User: This site is a chemical patchwork: a helical surface where acidic and basic side chains sit close together, with a few leucines among them and a short polar loop at one edge. A binder has to match each charge with its opposite and still find something greasy to cover. Here are the sequences, numbered straight along each chain as shown.
Target, an ArpU family transcriptional regulator: MSAQVQEQLSFLQPVNETEVRKAVVKELKEYKTLRVALQNRQELREKGIGQLFPRLQPTETINELKANQIDRALQYSLDEIERRIVEEKYLSTSRVKDINVYLDLGLTKDQYYTKKKDAIRQIATALGMI
Starting antibody Fv, heavy-chain and light-chain variable domains: VH: QVQLQESGPGLVAPSQSLSITCTVSGFSLTDYDVNWVRQPPGKGLEWLGMIYLTGKKKYNSALKSRLSISKDNSKSQVFLKMNSLHTDDTARYYCARTPSRRFDYWGQGTTVTVSS VL: DIVLTQSPASLSASVGETVTITCRASGNVGYYLAWYQQKQGKSPQLLVYYTSKLADGVPSRFSGSGSGTQYSLKINSLQPDDFGSYYCQHTNKGYTFGGGTKLEIK

Structure prediction before any mutation:
Amino acid sequence: MSAQVQEQLSFLQPVNETEVRKAVVKELKEYKTLRVALQNRQELREKGIGQLFPRLQPTETINELKANQIDRALQYSLDEIERRIVEEKYLSTSRVKDINVYLDLGLTKDQYYTKKKDAIRQIATALGMI
Amino acid sequence: QVQLQESGPGLVAPSQSLSITCTVSGFSLTDYDVNWVRQPPGKGLEWLGMIYLTGKKKYNSALKSRLSISKDNSKSQVFLKMNSLHTDDTARYYCARTPSRRFDYWGQGTTVTVSS
Amino acid sequence: DIVLTQSPASLSASVGETVTITCRASGNVGYYLAWYQQKQGKSPQLLVYYTSKLADGVPSRFSGSGSGTQYSLKINSLQPDDFGSYYCQHTNKGYTFGGGTKLEIK
């Protein structure tokens, strides 16, 4: 394969994996917060109360759409191991180290990082980031 | 169609061992965890333990010394063994499929009576 | 280990009423709380998972809520088929059930 063809194939490959991972992780952190916000809004609706705190940005519809899209990505675009990794690493009540996650799941280090990378890529694809 | 079915001995003497087989269909044991739960007559649900899709096992700490869980992926079977039975171990025993932190399909359960 | 305490232990209500069953955890269980219904003589059935998501086929008159250590299952407009026992379950580093709530129709 000529160097020119190899350069064009490199241009067609997916963008920076580190950048993709950072973007997905940011959205997953927001998703945790969005779940709390939706839950609080549901409570106010049930009690007939408009709002308790000042509204600094009109983001409710966007936040609901984001939470729903991330929810569908987690439920329908991942296999069971991929989902467990994302849930344990990024969506648990406290942050945990990668080694604690893969030991708890009974995965080798290589299996864990391969599946985590695949999960991140599947979420990015489902959300239209790549 | 997802199904789980427990098969056990029915009646077992105290101090003996209990073995129950959970036979599954409609899914692979390499794709889902399986959990064991029991329910004494007229009482609530008690989690016994689980086997992860990876083969890793976890047990209820109160029962850990007497429990062993294993599986045969090729036969679609999960096994529960409990040693040193007491009459308090009389219960209906269930296996359940577990996608991510919920038991979405349960077997109908098998009753085990521990009595002399 | 985290202990789940359900209240009330027993509850009687009429068809058409709205009831709420509570589940209190001895520590933070987060998002991963589930609810099960068990009718007499039957296996438990999943109602709610991830605190508030309804399992497939569950009527919308059921709803789950809560966070941290306090969780609730609400049943609007009780139907005759709703009687039975209800169990909460946390799923952090193992699985533990609450003691159950028996719902009896008046």
What holds the starting design in place?

Advisor: First, a caution: everything here is computed, complexes and outcomes alike, and each verdict rests on how a structure prediction model rates the interface, not on a laboratory measurement. In the model, heavy-chain Asp33 forms a salt bridge with target Arg84, heavy-chain Lys58 with target Asp104, and heavy-chain Arg101 with target Glu87 and Glu88. Heavy-chain Leu53 lies against target Glu80 and Ile81, and heavy-chain Tyr52 against target Leu105. The light chain covers the neighboring helices, with Tyr31 on target Arg35, Tyr32 on target Glu87, and Lys53 paired with target Asp71. This design is the current lead until something beats it.

User: Take light-chain Gly30Leu first, in CDR-L1. What does a greasy side chain do there?

Advisor: The variant is predicted to bind more weakly, so the starting design stays the current lead. Gly30 has no steady target contact, while Leu30 reaches target Thr93. Elsewhere, light-chain Tyr32 leaves target Glu87 and the backbone hydrogen bond from light-chain Gly66 to target Gln39 disappears. Perhaps the bulkier side chain disturbs its neighbors, and one new contact doesn't make up for that.

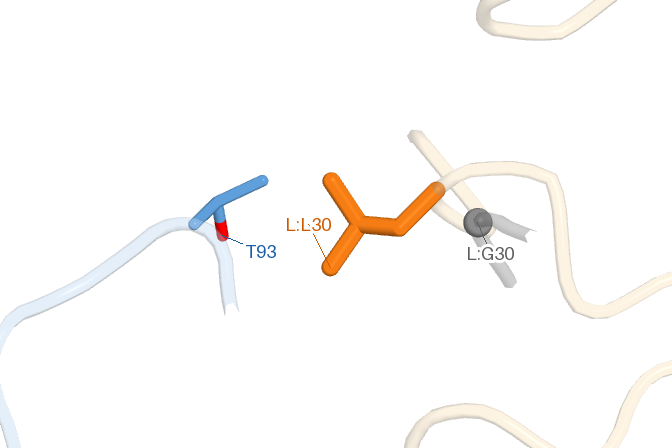
Light-chain Gly30Leu beside target Thr93, with the old side chain in gray, the new one in orange and the target's residues in blue. Only one of the repeated predictions is pictured each time, with dashes for its possible hydrogen bonds; the text follows the consensus of the predictions, so the two can differ.

User: Next door is light-chain Tyr31. What about Tyr31Asp?

Advisor: This substitution is also predicted to bind more weakly, and the current lead is unchanged. Tyr31 rests on target Arg35, but Asp31 makes no steady contact, even though an acid near an arginine sounds promising. Light-chain Tyr32 and Ser52 pick up hydrogen bonds, to the backbone of target Leu91 and to target Gln39, while the Tyr32 packing on Glu87 and the Gly66 hydrogen bond are lost. A likely reason is that the shorter aspartate gives up the broad aromatic surface of tyrosine.

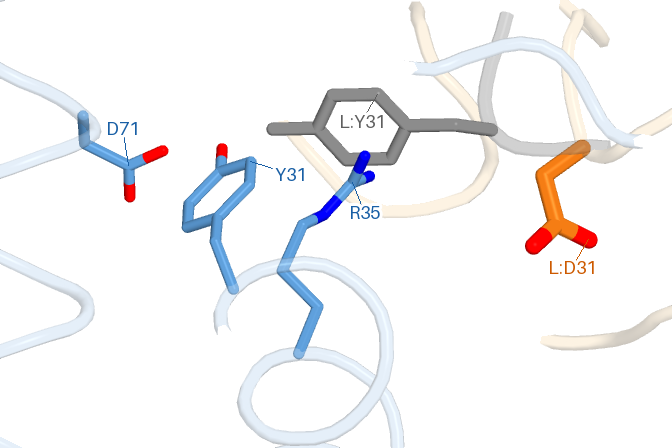
Light-chain Tyr31Asp with target Tyr31, Arg35 and Asp71.

User: The next step pairs heavy-chain Asp31Phe, in CDR-H1, with light-chain Tyr32Asn, in CDR-L1. How does the pair fare?

Advisor: It is predicted to bind far more weakly, and the current lead stands. The model finds no trustworthy placement for the variant, so there are no new contacts to read. Before the change, heavy-chain Asp31 only grazes target Glu80, whereas light-chain Tyr32 packs against target Glu87. Losing that aromatic ring may matter, but the two substitutions came together and neither can be blamed alone.

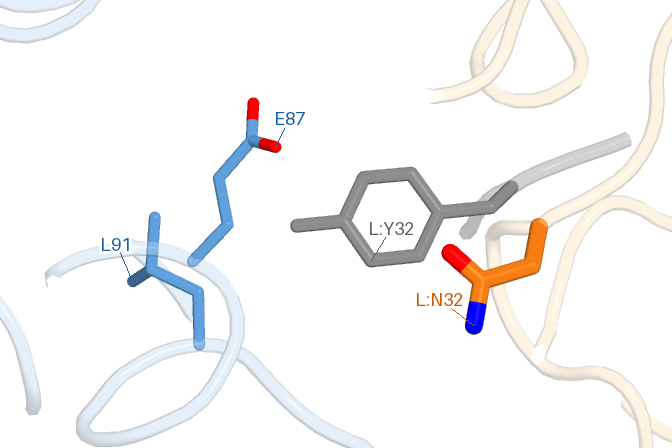
Light-chain Tyr32Asn laid onto the earlier design's pose, with target Glu87 and Leu91.

User: Now CDR-H2, with heavy-chain Leu53Gly and Thr54Ser together. What happens?

Advisor: Predicted binding is far weaker here too, and the pair is not carried forward. Again the variant gets no reliable pose. In the current lead, Leu53 covers target Glu80 and Ile81. Thr54 uses its side chain to hydrogen-bond the backbone of target Leu105 and also touches Gly106 and Leu107. Glycine has no side chain to cover anything, which probably hurts; serine keeps the hydroxyl but drops a methyl group. How the damage divides between them is unknown.

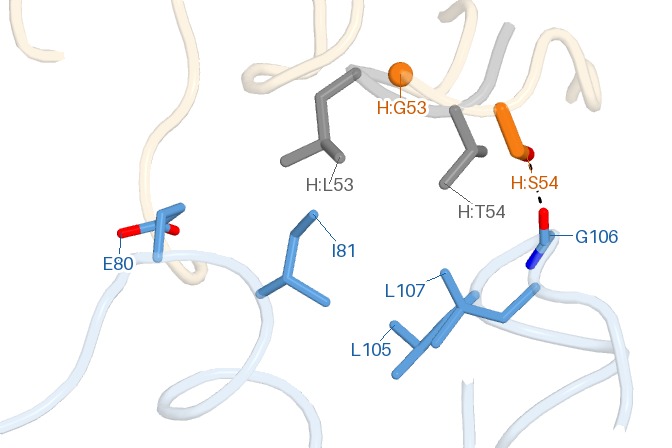
Heavy-chain Leu53Gly and Thr54Ser with target Glu80, Ile81, Leu105, Gly106 and Leu107.

User: Staying with these loops, try heavy-chain Tyr52Leu plus light-chain Tyr32Phe. Both remove a hydroxyl.

Advisor: The double variant is predicted to bind more tightly and becomes the current lead. Leu52 still packs on target Leu105, now one aliphatic side chain against another. Phe32 keeps its place on target Glu87 and adds target Leu91, and light-chain Tyr50 now packs on Glu87 as well. There are costs: heavy-chain Lys56 loses its hydrogen bond to the backbone of Asp104, and heavy-chain Ser100 loses the one to Glu87. The greasier surfaces may suit the two leucines, though the credit can't be split.

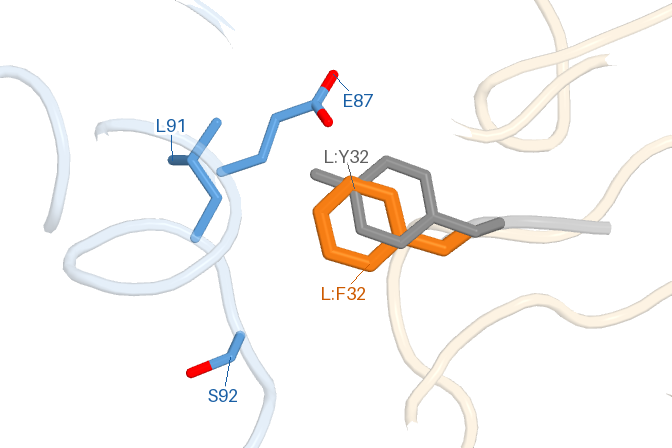
Light-chain Tyr32Phe with target Glu87, Leu91 and Ser92.

User: Light-chain Lys53 in CDR-L2 sits near both an acid and a base. What does Lys53Leu do?

Advisor: It is predicted to bind more tightly, and this substitution joins the current lead. In the previous lead, Lys53 no longer pairs with target Asp71 and merely brushes target Arg35; Leu53 packs on Asp71. Across the interface, heavy-chain Ser100 regains its hydrogen bond to Glu87 and heavy-chain Tyr32 settles on Glu80, while heavy-chain Leu53 loses its packing on Glu80. One plausible gain is that a neutral side chain doesn't repel Arg35.

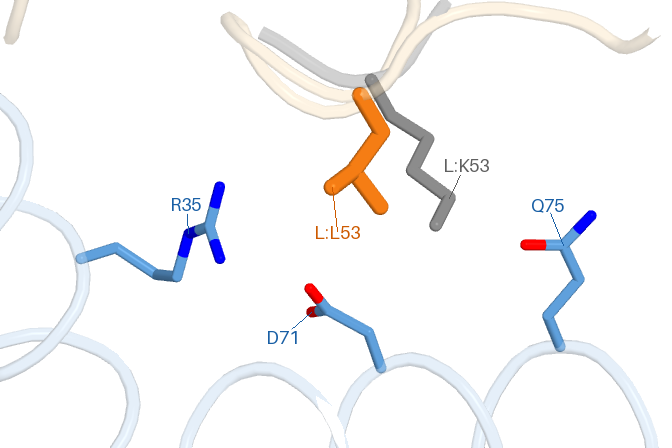
Light-chain Lys53Leu with target Arg35, Asp71 and Gln75.

User: At the polar edge, what about light-chain Asn92Glu in CDR-L3?

Advisor: Predicted binding is about the same, so the current lead is kept. Asn92 hardly meets target Thr93, whereas Glu92 packs on Ser92 and Thr93 and hydrogen-bonds both the side chain and the backbone of Thr93. Yet heavy-chain Lys56 loses packing on Asp104, and light-chain Lys74 loses packing on Glu46. The local gains may simply be offset by losses elsewhere.

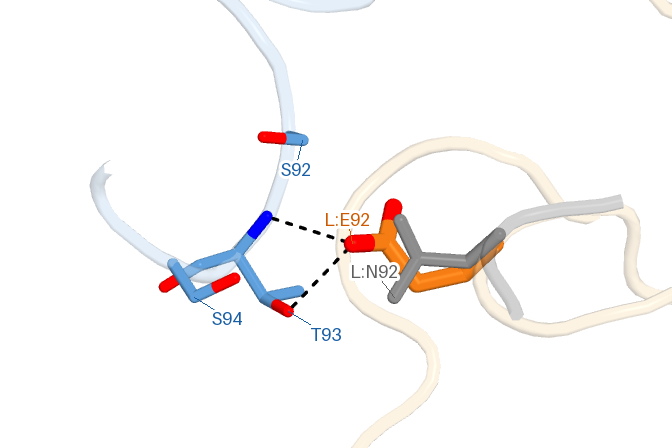
Light-chain Asn92Glu with target Ser92, Thr93 and Ser94.

User: Then a two-loop step: heavy-chain Thr54Met in CDR-H2 and Ser100Asp in CDR-H3.

Advisor: Together they are predicted to bind far more weakly, and the current lead remains. No dependable pose emerges. What is at stake is the Thr54 hydrogen bond to the backbone of Leu105, which methionine can't make with its side chain, and the place of Ser100 beside target Glu80 and Glu87. An aspartate among those acids would be expected to repel them, but the step doesn't separate the two effects.

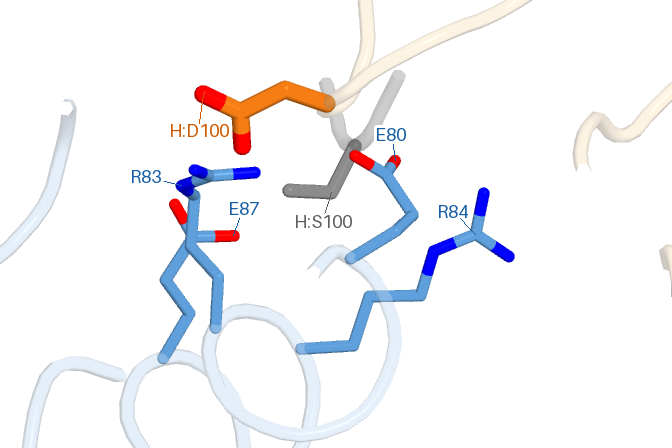
Heavy-chain Ser100Asp with target Glu80, Arg83, Arg84 and Glu87.

User: Just before that serine come heavy-chain Thr98 and Pro99. What do Thr98Gln and Pro99Phe do together?

Advisor: This pair is predicted to bind more tightly and becomes the current lead. Gln98, like Thr98, only skims target Glu80 and Arg84. Phe99 packs on target Arg83, where Pro99 had only a slight touch on Glu80. Heavy-chain Arg102 also no longer crowds Arg83 with its like charge, though light-chain Ser52 loses a hydrogen bond to Arg35. An aromatic ring can sit well against an arginine, so Phe99 is the likelier contributor, but the pair was not tested apart.

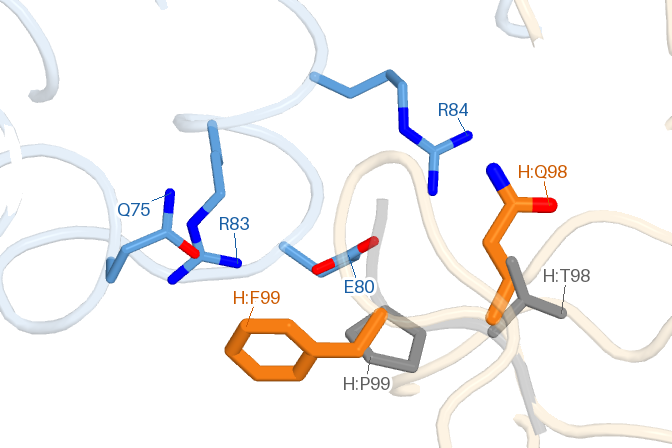
Heavy-chain Thr98Gln and Pro99Phe with target Gln75, Glu80, Arg83 and Arg84.

User: With acids so close to heavy-chain Ser100, what about Ser100Arg?

Advisor: It is predicted to bind more weakly, and the current lead is unchanged. The backbone hydrogen bond from position 100 to Glu80 survives, and the Arg100 side chain reaches the backbone of target Gln75. But the hydrogen bond to Glu87 is lost, and the new positive charge lies close to target Arg83. Phe99 also shifts its packing from Arg83 to Glu80. Repulsion between the two arginines is a reasonable explanation.

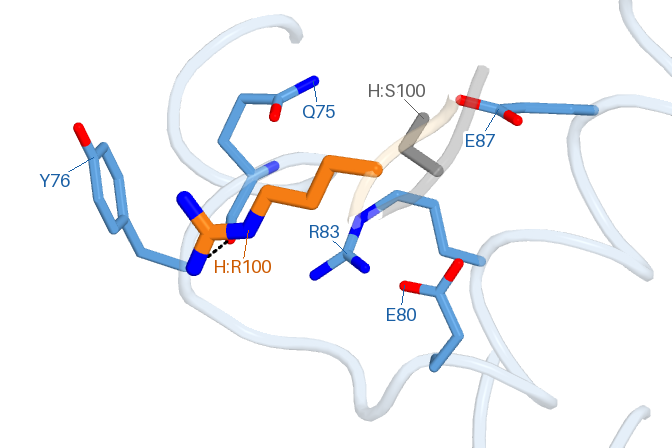
Heavy-chain Ser100Arg with target Gln75, Tyr76, Glu80, Arg83 and Glu87.

User: Back to CDR-L2 for a small trim: light-chain Thr51Ala.

Advisor: No real change is predicted in binding, so the current lead stays in place. Thr51 barely reaches target Gln39, and Ala51 has no steady contact. Light-chain Tyr31 lets go of target Tyr31, while light-chain Ser52 gains a hydrogen bond to Arg35. With so little contact at the start, position 51 seems to have little to lose.

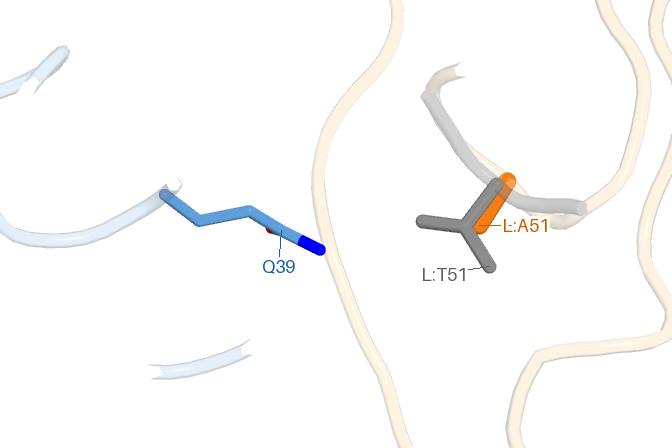
Light-chain Thr51Ala with target Gln39.

User: Now heavy-chain Ser100Lys with Arg101Asp, which rearranges charge in CDR-H3.

Advisor: The pair is predicted to bind far more weakly and is set aside, leaving the current lead as it was. The model doesn't settle on a believable pose. In the lead, Arg101 forms salt bridges with target Glu87 and Glu88, so an aspartate there would face acids with an acid. That reversal is a likely source of harm, although Lys100 may add to it.

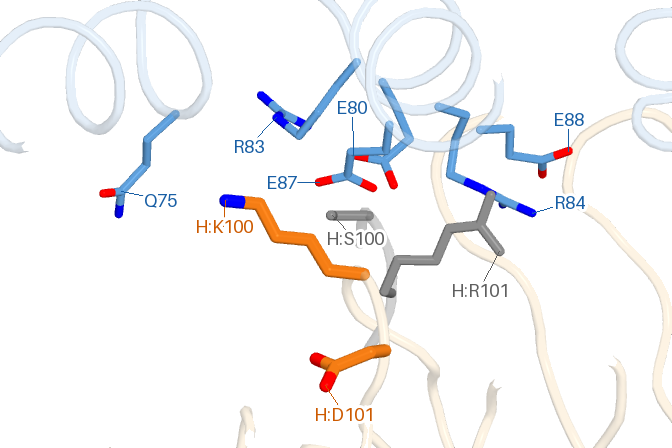
Heavy-chain Ser100Lys and Arg101Asp with target Gln75, Glu80, Arg83, Arg84, Glu87 and Glu88.

User: Light-chain position 53 again: what if Leu53Lys restores the original residue in the current lead?

Advisor: Binding is predicted to be about equal, so leucine is retained. Leu53 packs on Asp71; Lys53 packs there too, forms a salt bridge with Asp71 and lies along Arg35. The attraction to the acid may be balanced by the nearby like charge. Leucine's earlier advantage therefore seems to depend on the rest of the design.

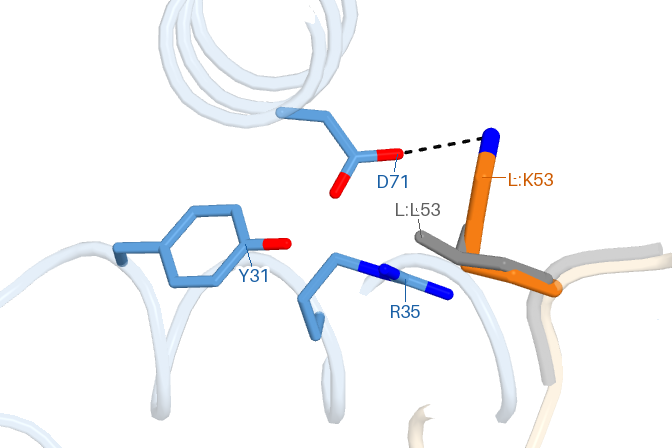
Light-chain Leu53Lys with target Tyr31, Arg35 and Asp71.

User: And light-chain Thr91Ser with Asn92Glu, in CDR-L3?

Advisor: This one is predicted to bind about as tightly as the current lead, which is kept. Neither Thr91 nor Ser91 has a steady target contact. Asn92 already hydrogen-bonds Thr93 in this lead; Glu92 does so too, adding a bond to the Thr93 backbone and packing on Ser92 and Thr93. As before, extra contacts at this edge bring no predicted gain, perhaps because the polar loop is already adequately served.

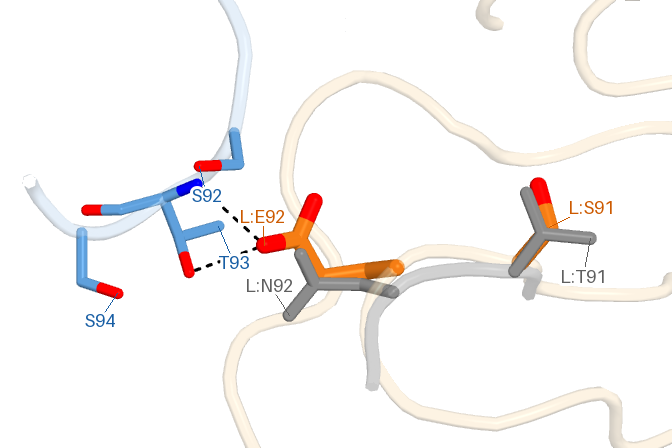
Light-chain Thr91Ser and Asn92Glu with target Ser92, Thr93 and Ser94.

User: Which design stands at the end, and what does this target want from a binder?

Advisor: The best design carries heavy-chain Tyr52Leu, Thr98Gln and Pro99Phe with light-chain Tyr32Phe and Lys53Leu, and is predicted to bind far more tightly than the starting design.
Best design, heavy-chain and light-chain variable domains: VH: QVQLQESGPGLVAPSQSLSITCTVSGFSLTDYDVNWVRQPPGKGLEWLGMILLTGKKKYNSALKSRLSISKDNSKSQVFLKMNSLHTDDTARYYCARQFSRRFDYWGQGTTVTVSS VL: DIVLTQSPASLSASVGETVTITCRASGNVGYFLAWYQQKQGKSPQLLVYYTSLLADGVPSRFSGSGSGTQYSLKINSLQPDDFGSYYCQHTNKGYTFGGGTKLEIK

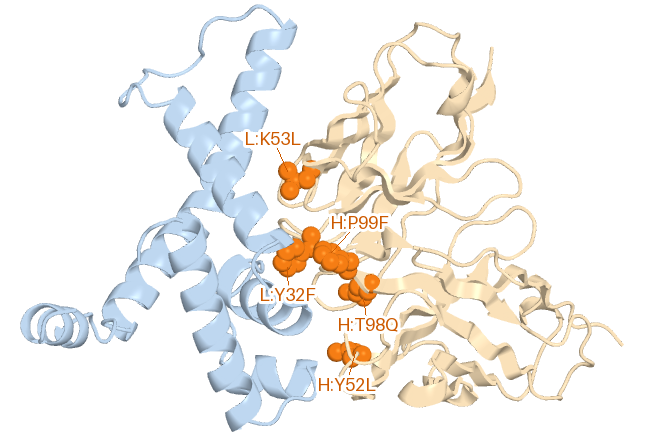
The whole final complex, with the target in pale blue, the binder in pale orange and the side chains that differ from the start as orange spheres.

In the heavy chain, the predictions favor a small polar residue at position 100, between the target's acids and Arg83: arginine alone weakens it, and aspartate and lysine fail in pairs. They favor a positive charge at 101 for Glu87 and Glu88, and probably an aromatic at 99 for Arg83. In CDR-H2, leucine at 52 and 53 and threonine at 54 look suitable, though all were tested only in combinations. Asp33 and Lys58, untested, hold salt bridges with Arg84 and Asp104 that seem worth keeping.

In the light chain, they favor glycine over leucine at 30, tyrosine over aspartate at 31, and probably an aromatic at 32, near Glu87 and Leu91. Position 53 accepts leucine or lysine, and 51 and 92 tolerate the changes tried. What to avoid is acid facing Glu87 and Glu88, added positive charge beside Arg83, and the loss of side chains that cover the surface. More contacts alone do not ensure a better prediction.